# Shaping a minibinder against a Hymenobacter SMI1/KNR4 family protein

The target is an SMI1/KNR4 family protein from Hymenobacter.

Target sequence: MTAELDALLFALPLMPRPESSPFNAEGFVHQNGQAPPEYLQAMARYQGGAGQVGTAYLDLWEPADVLEANAAYQVEEFAPGFTIFGSDGGGMAYAFERTSGLIYAFPFIGMTMAEPATFRSHSFEGFLMGLATQGDQ

Starting binder sequence: PSPLVDFFFELRKNPKPDPSEVVSELRELVKETGDPELLREFEDIVRDYDGDMSDEPEYYRFLNEAARIFMR

Predicted starting complex, target first:
Amino acid sequence: MTAELDALLFALPLMPRPESSPFNAEGFVHQNGQAPPEYLQAMARYQGGAGQVGTAYLDLWEPADVLEANAAYQVEEFAPGFTIFGSDGGGMAYAFERTSGLIYAFPFIGMTMAEPATFRSHSFEGFLMGLATQGDQ
Amino acid sequence: PSPLVDFFFELRKNPKPDPSEVVSELRELVKETGDPELLREFEDIVRDYDGDMSDEPEYYRFLNEAARIFMR
Repeated sequence: MTAELDALLFALPLMPRPESSPFNAEGFVHQNGQAPPEYLQAMARYQGGAGQVGTAYLDLWEPADVLEANAAYQVEEFAPGFTIFGSDGGGMAYAFERTSGLIYAFPFIGMTMAEPATFRSHSFEGFLMGLATQGDQ
Repeated sequence: PSPLVDFFFELRKNPKPDPSEVVSELRELVKETGDPELLREFEDIVRDYDGDMSDEPEYYRFLNEAARIFMR
């Protein structure tokens, strides 16, 4: 994990993951599909959490909750092929495309039924850097 | 642009409004369409919905079920 990525996550901030509750990256990928390696590395070091990335808000879900949350939102029915891993704290969901691990966004209301998901990044660091610079609005 | 579509665009701006008000507003908008089959389908969704709308995933599930029938 790069120093830049670590600094972004700490500044959110995200809390360190306790050693008593280790992250199972292979289990996550088995249950939820592909994810960027940097996301898996970050979740091995940090718990999920919410905060600011530049002027943008990011709510990064705890990985152990991701499967159950996606079932509760019925994401496979309304946005097939995606796994939501977080949000902007409001109406925008952030998701991995399950076969590629590429990062997309779509609204919670409508998901991908009316419009295709919007590509955001091929990497977790790129996604966070995009948030840090896009919040200029 | 239909009042139903406009209502969903407004919900995107405030995705956590009072759920009882949302259901009431949607019902009135559906009635105003004059489409009795659409009203029946909407009331089926409301009747079969057994979740707690204060629970965010349950609320969004309801909204997406409704959006699906309104978008056809």

All structures and binding effects here are computed rather than measured, so they could be mistaken.

## Helix 4 against target Tyr73, Phe78 and Met113

The double mutation p.Tyr60Val + p.Asn64Val in the binder is predicted to weaken binding severely. In the starting design, our first template, Tyr60 lies against target Tyr73, Phe108 and Ile109, while Asn64 meets target Phe78 and Met113 and hydrogen-bonds to the backbone of Phe108 and Gly110. A valine side chain cannot make those bonds, a plausible cost, but the candidate cannot be placed reliably and neither mutation is isolated.

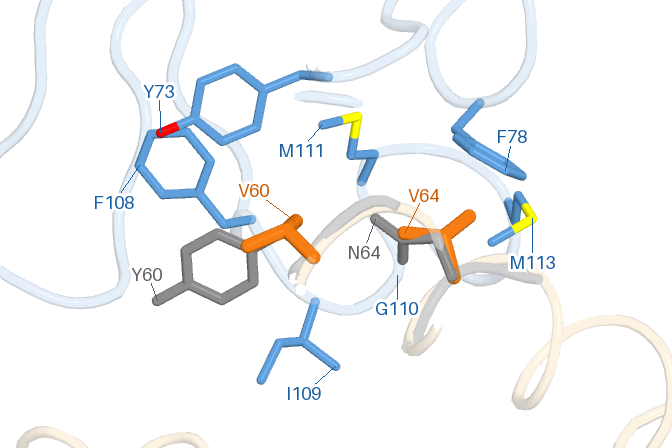
The p.Tyr60Val + p.Asn64Val candidate laid onto the template's pose, with old side chains gray, new ones orange, and target Tyr73, Phe78, Phe108, Ile109, Gly110 and Met113 among the residues in blue. Each close-up shows one of several predicted models, with close polar atoms joined by dashes; the text goes by what most predictions agree on, which may be fewer bonds.

In silico, the affinity of p.Arg61Thr + p.Arg68Tyr declines relative to the template. Binder Thr61 keeps contact with target Gln74 and adds a hydrogen bond to the Ala72 backbone. Binder Tyr68, however, only grazes target Thr112, where the arginine had a salt bridge to Glu77 and lay along Phe78 and Met113. Losing that charge pair probably outweighs the backbone bonds gained here and elsewhere.

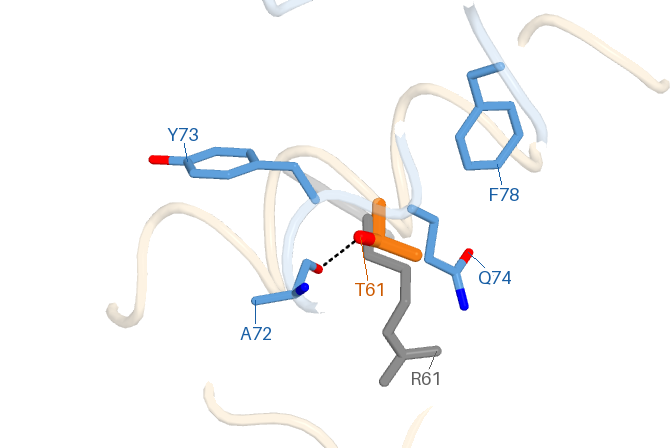
Binder p.Arg61Thr beside target Ala72, Tyr73, Gln74 and Phe78.

With p.Tyr60Ile, the binder's predicted affinity rises, and this candidate becomes the template. Isoleucine meets the same target residues as tyrosine did, Tyr73, Phe108 and Ile109, so neither ring nor hydroxyl seems necessary. A compact aliphatic group may fit this hydrophobic patch more comfortably, though the unchanged partners do not themselves explain the gain.

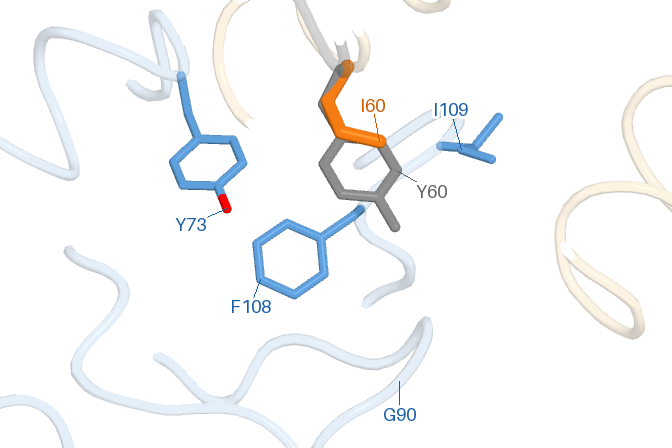
Binder p.Tyr60Ile among target Tyr73, Gly90, Phe108 and Ile109.

Adding p.Glu56Arg + p.Ala67Leu is predicted to strengthen binding, and both mutations carry forward. In the template, binder Glu56 hardly reaches target Tyr73; the longer arginine hydrogen-bonds to it and to the Gly90 backbone. Binder Leu67 rests on target Met113, which alanine only brushed, and binder Met71 settles against Met113 and Ala114. Either the polar reach or the fuller hydrophobic packing could be responsible.

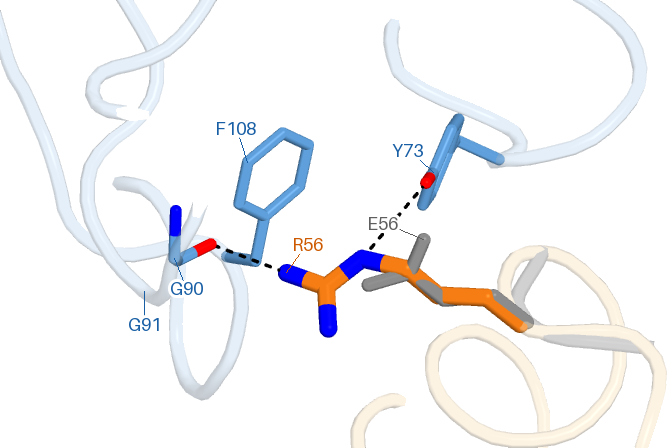
Binder p.Glu56Arg with target Tyr73, Gly90, Gly91 and Phe108.

The computed affinity of p.Phe8Leu + p.Arg68Lys improves over the template, which this candidate replaces. Binder Lys68 preserves the salt bridge to target Glu77 and the contact with Met113, while giving up Phe78. On helix 1, Leu8 largely withdraws from target Ile109, and the neighbouring Phe9 gains target Ala114. Both new side chains touch less than the old ones, so the benefit is not obvious; perhaps their smaller bulk lets the helices seat better.

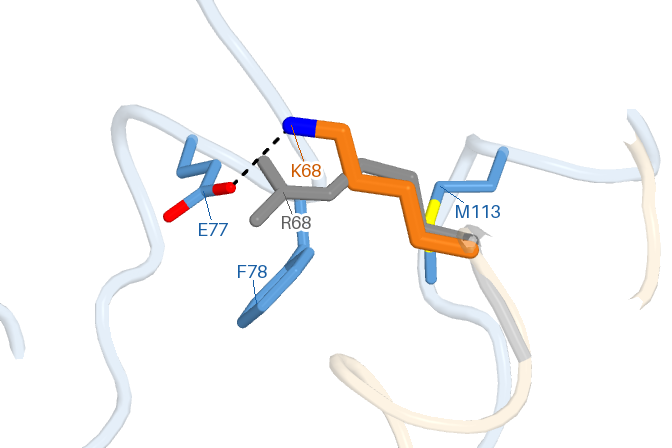
Binder p.Arg68Lys facing target Glu77, Phe78 and Met113.

## The periphery and the rim near target Glu77

With p.Pro1Ser, predicted affinity falls, so the template keeps its proline. Neither residue has a lasting contact with the target, and the only change at the interface is that binder Ile60 regains target Ile109, a contact absent from the current template. The contacts do not account for this loss.

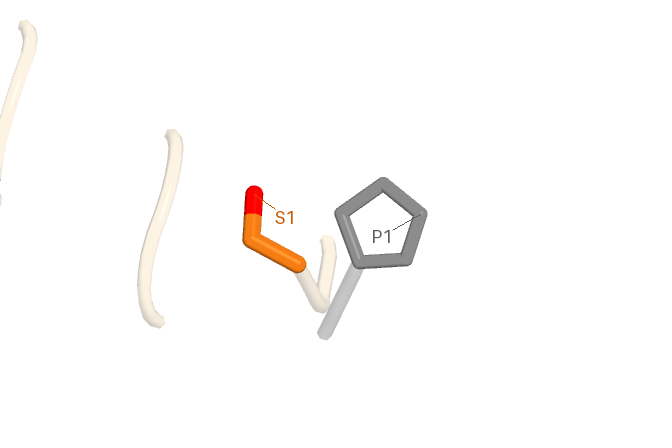
Binder p.Pro1Ser, with no target residue near enough to draw.

The mutation p.Glu65Lys is expected to leave binding as it is. Binder Glu65 leans on target Phe78, with its carboxylate near that of Glu77. Lysine keeps the packing and removes the like-charge pairing, but binder Arg61 loses its hydrogen bond to target Gln74. The effects may cancel, and the glutamate stays.

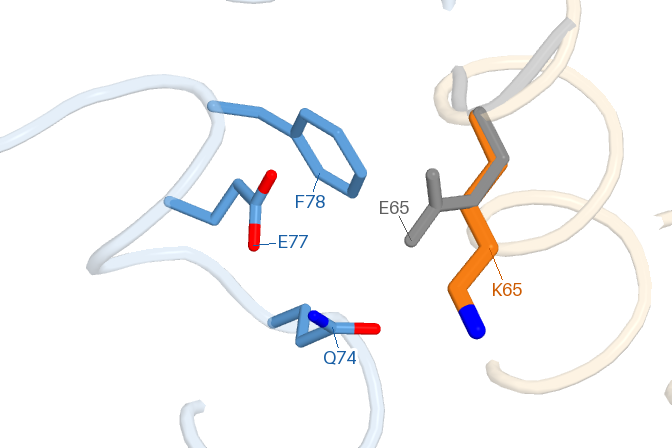
Binder p.Glu65Lys near target Gln74, Glu77 and Phe78.

In silico, p.Glu37Gln is on par with the template and is not kept. Position 37 sits on binder helix 3, where neither acid nor amide steadily engages the target, so removing the charge presumably matters little.

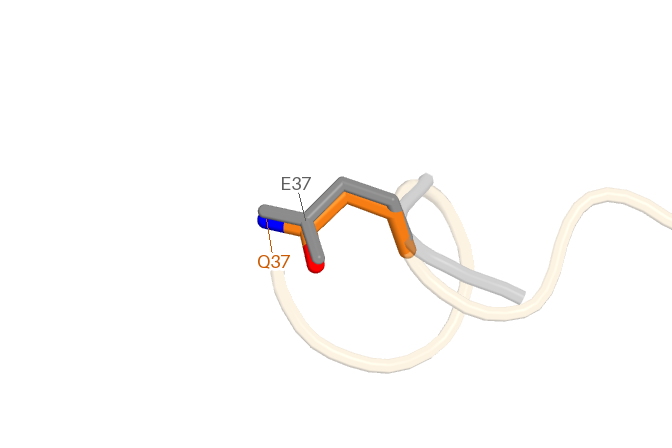
Binder p.Glu37Gln, too far from the target for any of its residues to appear.

## Along the target's Phe108 to Ala114 loop

With p.Arg56Trp + p.Leu63Phe, modelled affinity falls steeply. Binder Trp56 lies against target Tyr73 but forfeits the arginine's hydrogen bonds to that residue and the Gly90 backbone. Binder Phe63, although larger than leucine, loses hold of target Ile109. Rigid rings may fit poorly at either site, and the pair does not tell us which costs more.

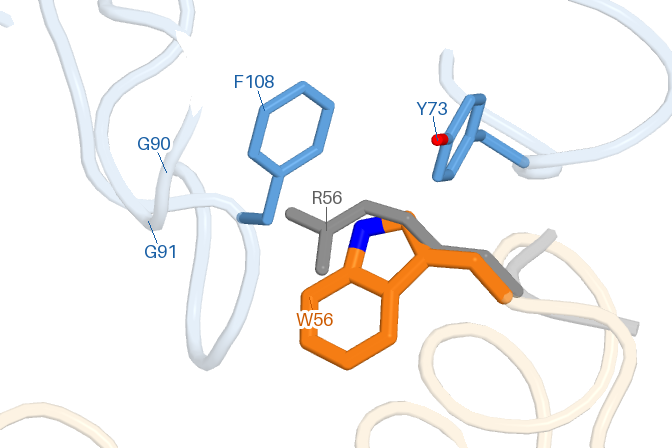
Binder p.Arg56Trp beside target Tyr73, Gly90, Gly91 and Phe108.

The pair p.Ile60Leu + p.Met71Glu is predicted to weaken binding. Binder Leu60 retains target Tyr73 and Phe108 and adds Ile109, whereas Glu71 scarcely reaches target Met113 and Ala114, which methionine covered. A carboxylate is a poor partner for those nonpolar side chains and is the likelier cause, although the altered branching at 60 could contribute.

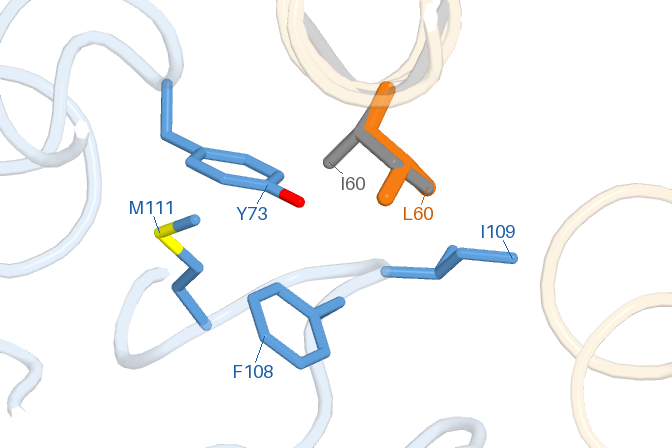
Binder p.Ile60Leu among target Tyr73, Phe108, Ile109 and Met111.

The computed affinity of p.Leu11Tyr + p.Leu67Met drops below the template's. Binder Tyr11 presses on target Ile109, which leucine only skimmed, and binder Met67 reaches target Gly110 as well as Met113. Meanwhile binder Glu65 slips off target Phe78. Extra bulk against the loop may displace helix 4; in any case, added contact is no guarantee of a better prediction.

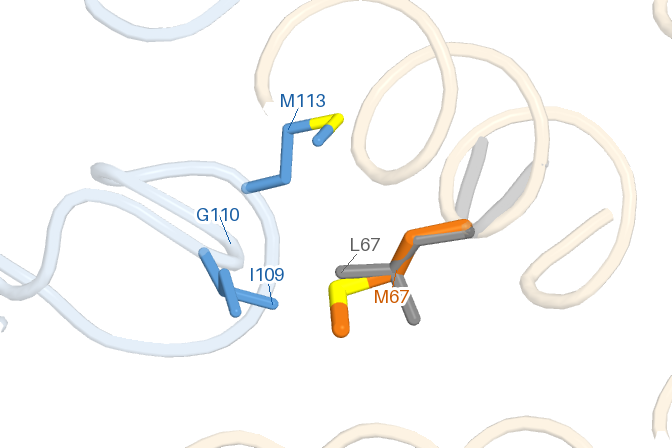
Binder p.Leu67Met against target Ile109, Gly110 and Met113.

## Around target Tyr73 and Gln74, and across to the loop

With p.Arg61Leu + p.Met71Leu, predicted affinity stays where it was, and so does the template. Binder Leu61 cannot hydrogen-bond to target Gln74, but still touches it and picks up Phe78, apparently a fair exchange. Binder Leu71 covers target Met113 and Ala114 as methionine did, although binder Phe9 loses Ala114. Both sites seem to tolerate an aliphatic side chain, at least together.

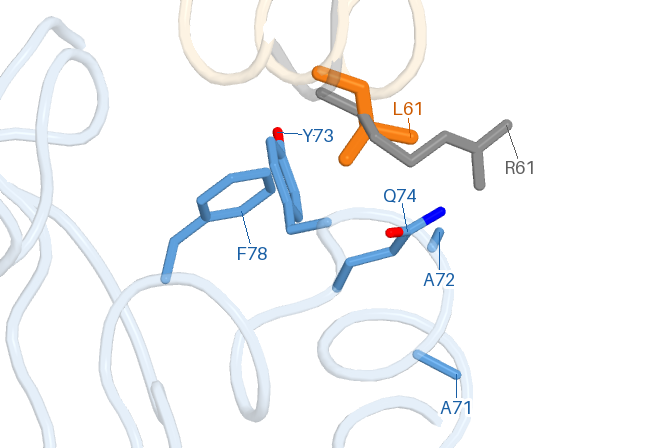
Binder p.Arg61Leu with target Ala71, Ala72, Tyr73, Gln74 and Phe78.

The charge swap p.Arg56Glu + p.Glu65Lys is predicted to leave binding about the same, and is not adopted. Binder Glu56 loses the hydrogen bonds to target Tyr73 and Gly90, while Lys65 behaves as it did alone, keeping target Phe78 as binder Arg61 loses its bond to Gln74. Since lysine alone is neutral, the Arg56 bonds appear dispensable. That hints that Leu67 mattered more in their joint gain, though it is never tested singly.

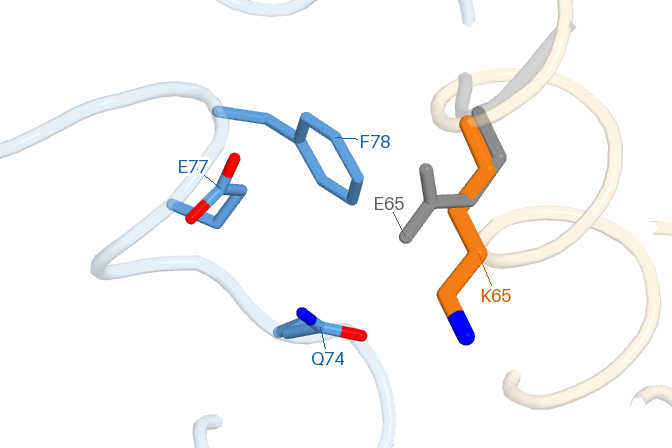
The binder's p.Glu65Lys mutation with target Gln74, Glu77 and Phe78.

In silico, p.Tyr49Phe matches the template in affinity, and the tyrosine is retained. From binder helix 3, Tyr49 makes only glancing contact with target Gln74, and phenylalanine makes none that persists. Binder Arg12 also loses its packing against target Ile109, at no evident cost.

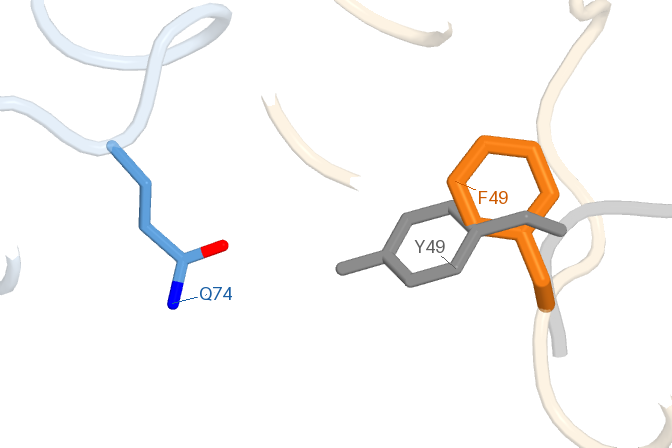
Binder p.Tyr49Phe near target Gln74.

With p.Phe9Tyr + p.Pro57Val, predicted affinity falls sharply. Binder Tyr9 merely brushes target Ala114 and Glu115, where phenylalanine sat against Ala114. Binder Val57 keeps proline's partners, target Ala72 and Tyr73, and binder Lys68 even gains packing on Glu77 and Phe78. These modest shifts hardly explain so large a loss. The hydroxyl may be awkward to accommodate, or proline may help shape the start of helix 4.

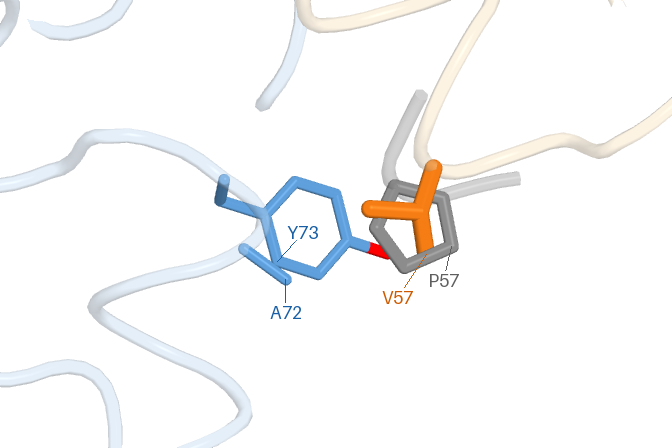
Binder p.Pro57Val against target Ala72 and Tyr73.

The combination p.Leu63Met + p.Glu65Leu is predicted to weaken binding greatly. Each binder position keeps its target partner, Ile109 for Met63 and Phe78 for Leu65, and the like-charge pairing with target Glu77 disappears. Yet binder Arg12 loses its hydrogen bond to the target's Ile109 backbone. Repacking around Ile109 may disturb that bond, though neither mutation can be blamed alone.

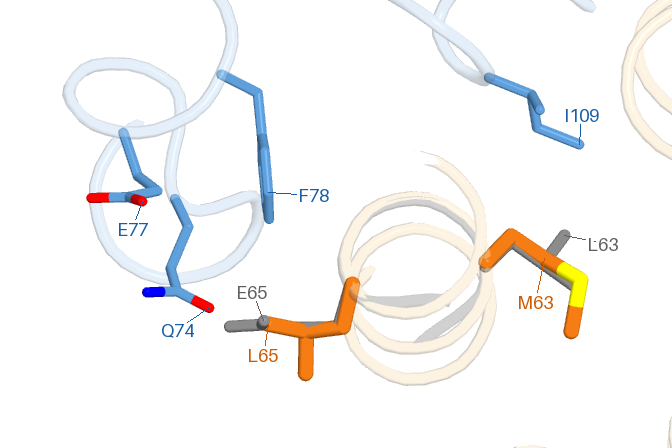
Binder p.Leu63Met + p.Glu65Leu with target Gln74, Glu77, Phe78 and Ile109.

## The interface as a whole

The best design carries p.Phe8Leu + p.Glu56Arg + p.Tyr60Ile + p.Ala67Leu + p.Arg68Lys. It is predicted to bind far better than the start, with a confidently modelled interface.

Final binder sequence: PSPLVDFLFELRKNPKPDPSEVVSELRELVKETGDPELLREFEDIVRDYDGDMSDRPEYIRFLNEALKIFMR

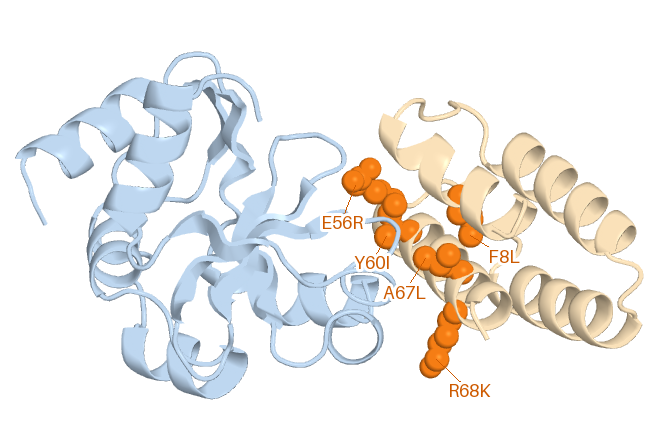
The final complex, with the target pale blue, the binder pale orange and side chains that differ from the start as orange spheres.

The predictions favor a binder whose helix 4 lays aliphatic side chains along the target: Ile60 on target Tyr73 and Phe108, Leu63 on Ile109, Leu67 on Met113, and methionine or leucine at 71 over Met113 and Ala114. Of these, only Ile60 has a gain shown in isolation. Polar contacts accompany that stripe, with binder Asn64 and Arg12 bonding to the backbone of the target loop and a positive residue at 68 pairing with target Glu77. Binder Phe9 and Pro57 add nonpolar contacts at the edges.

There appears to be latitude at binder positions 37, 49 and 61, and either charge is tolerated at 56 and 65. The predictions disfavor serine at 1, for unclear reasons. On the evidence of paired mutations only, they also argue against valines at 60 and 64, tyrosine at 68, an acid at 71, tryptophan at 56, tyrosine at 11 with methionine at 67, replacing Leu63, or changing Phe9 and Pro57 together. Throughout, they favor a comfortable hydrophobic fit with intact bonds to the target's Phe108 to Gly110 backbone over simply adding contact.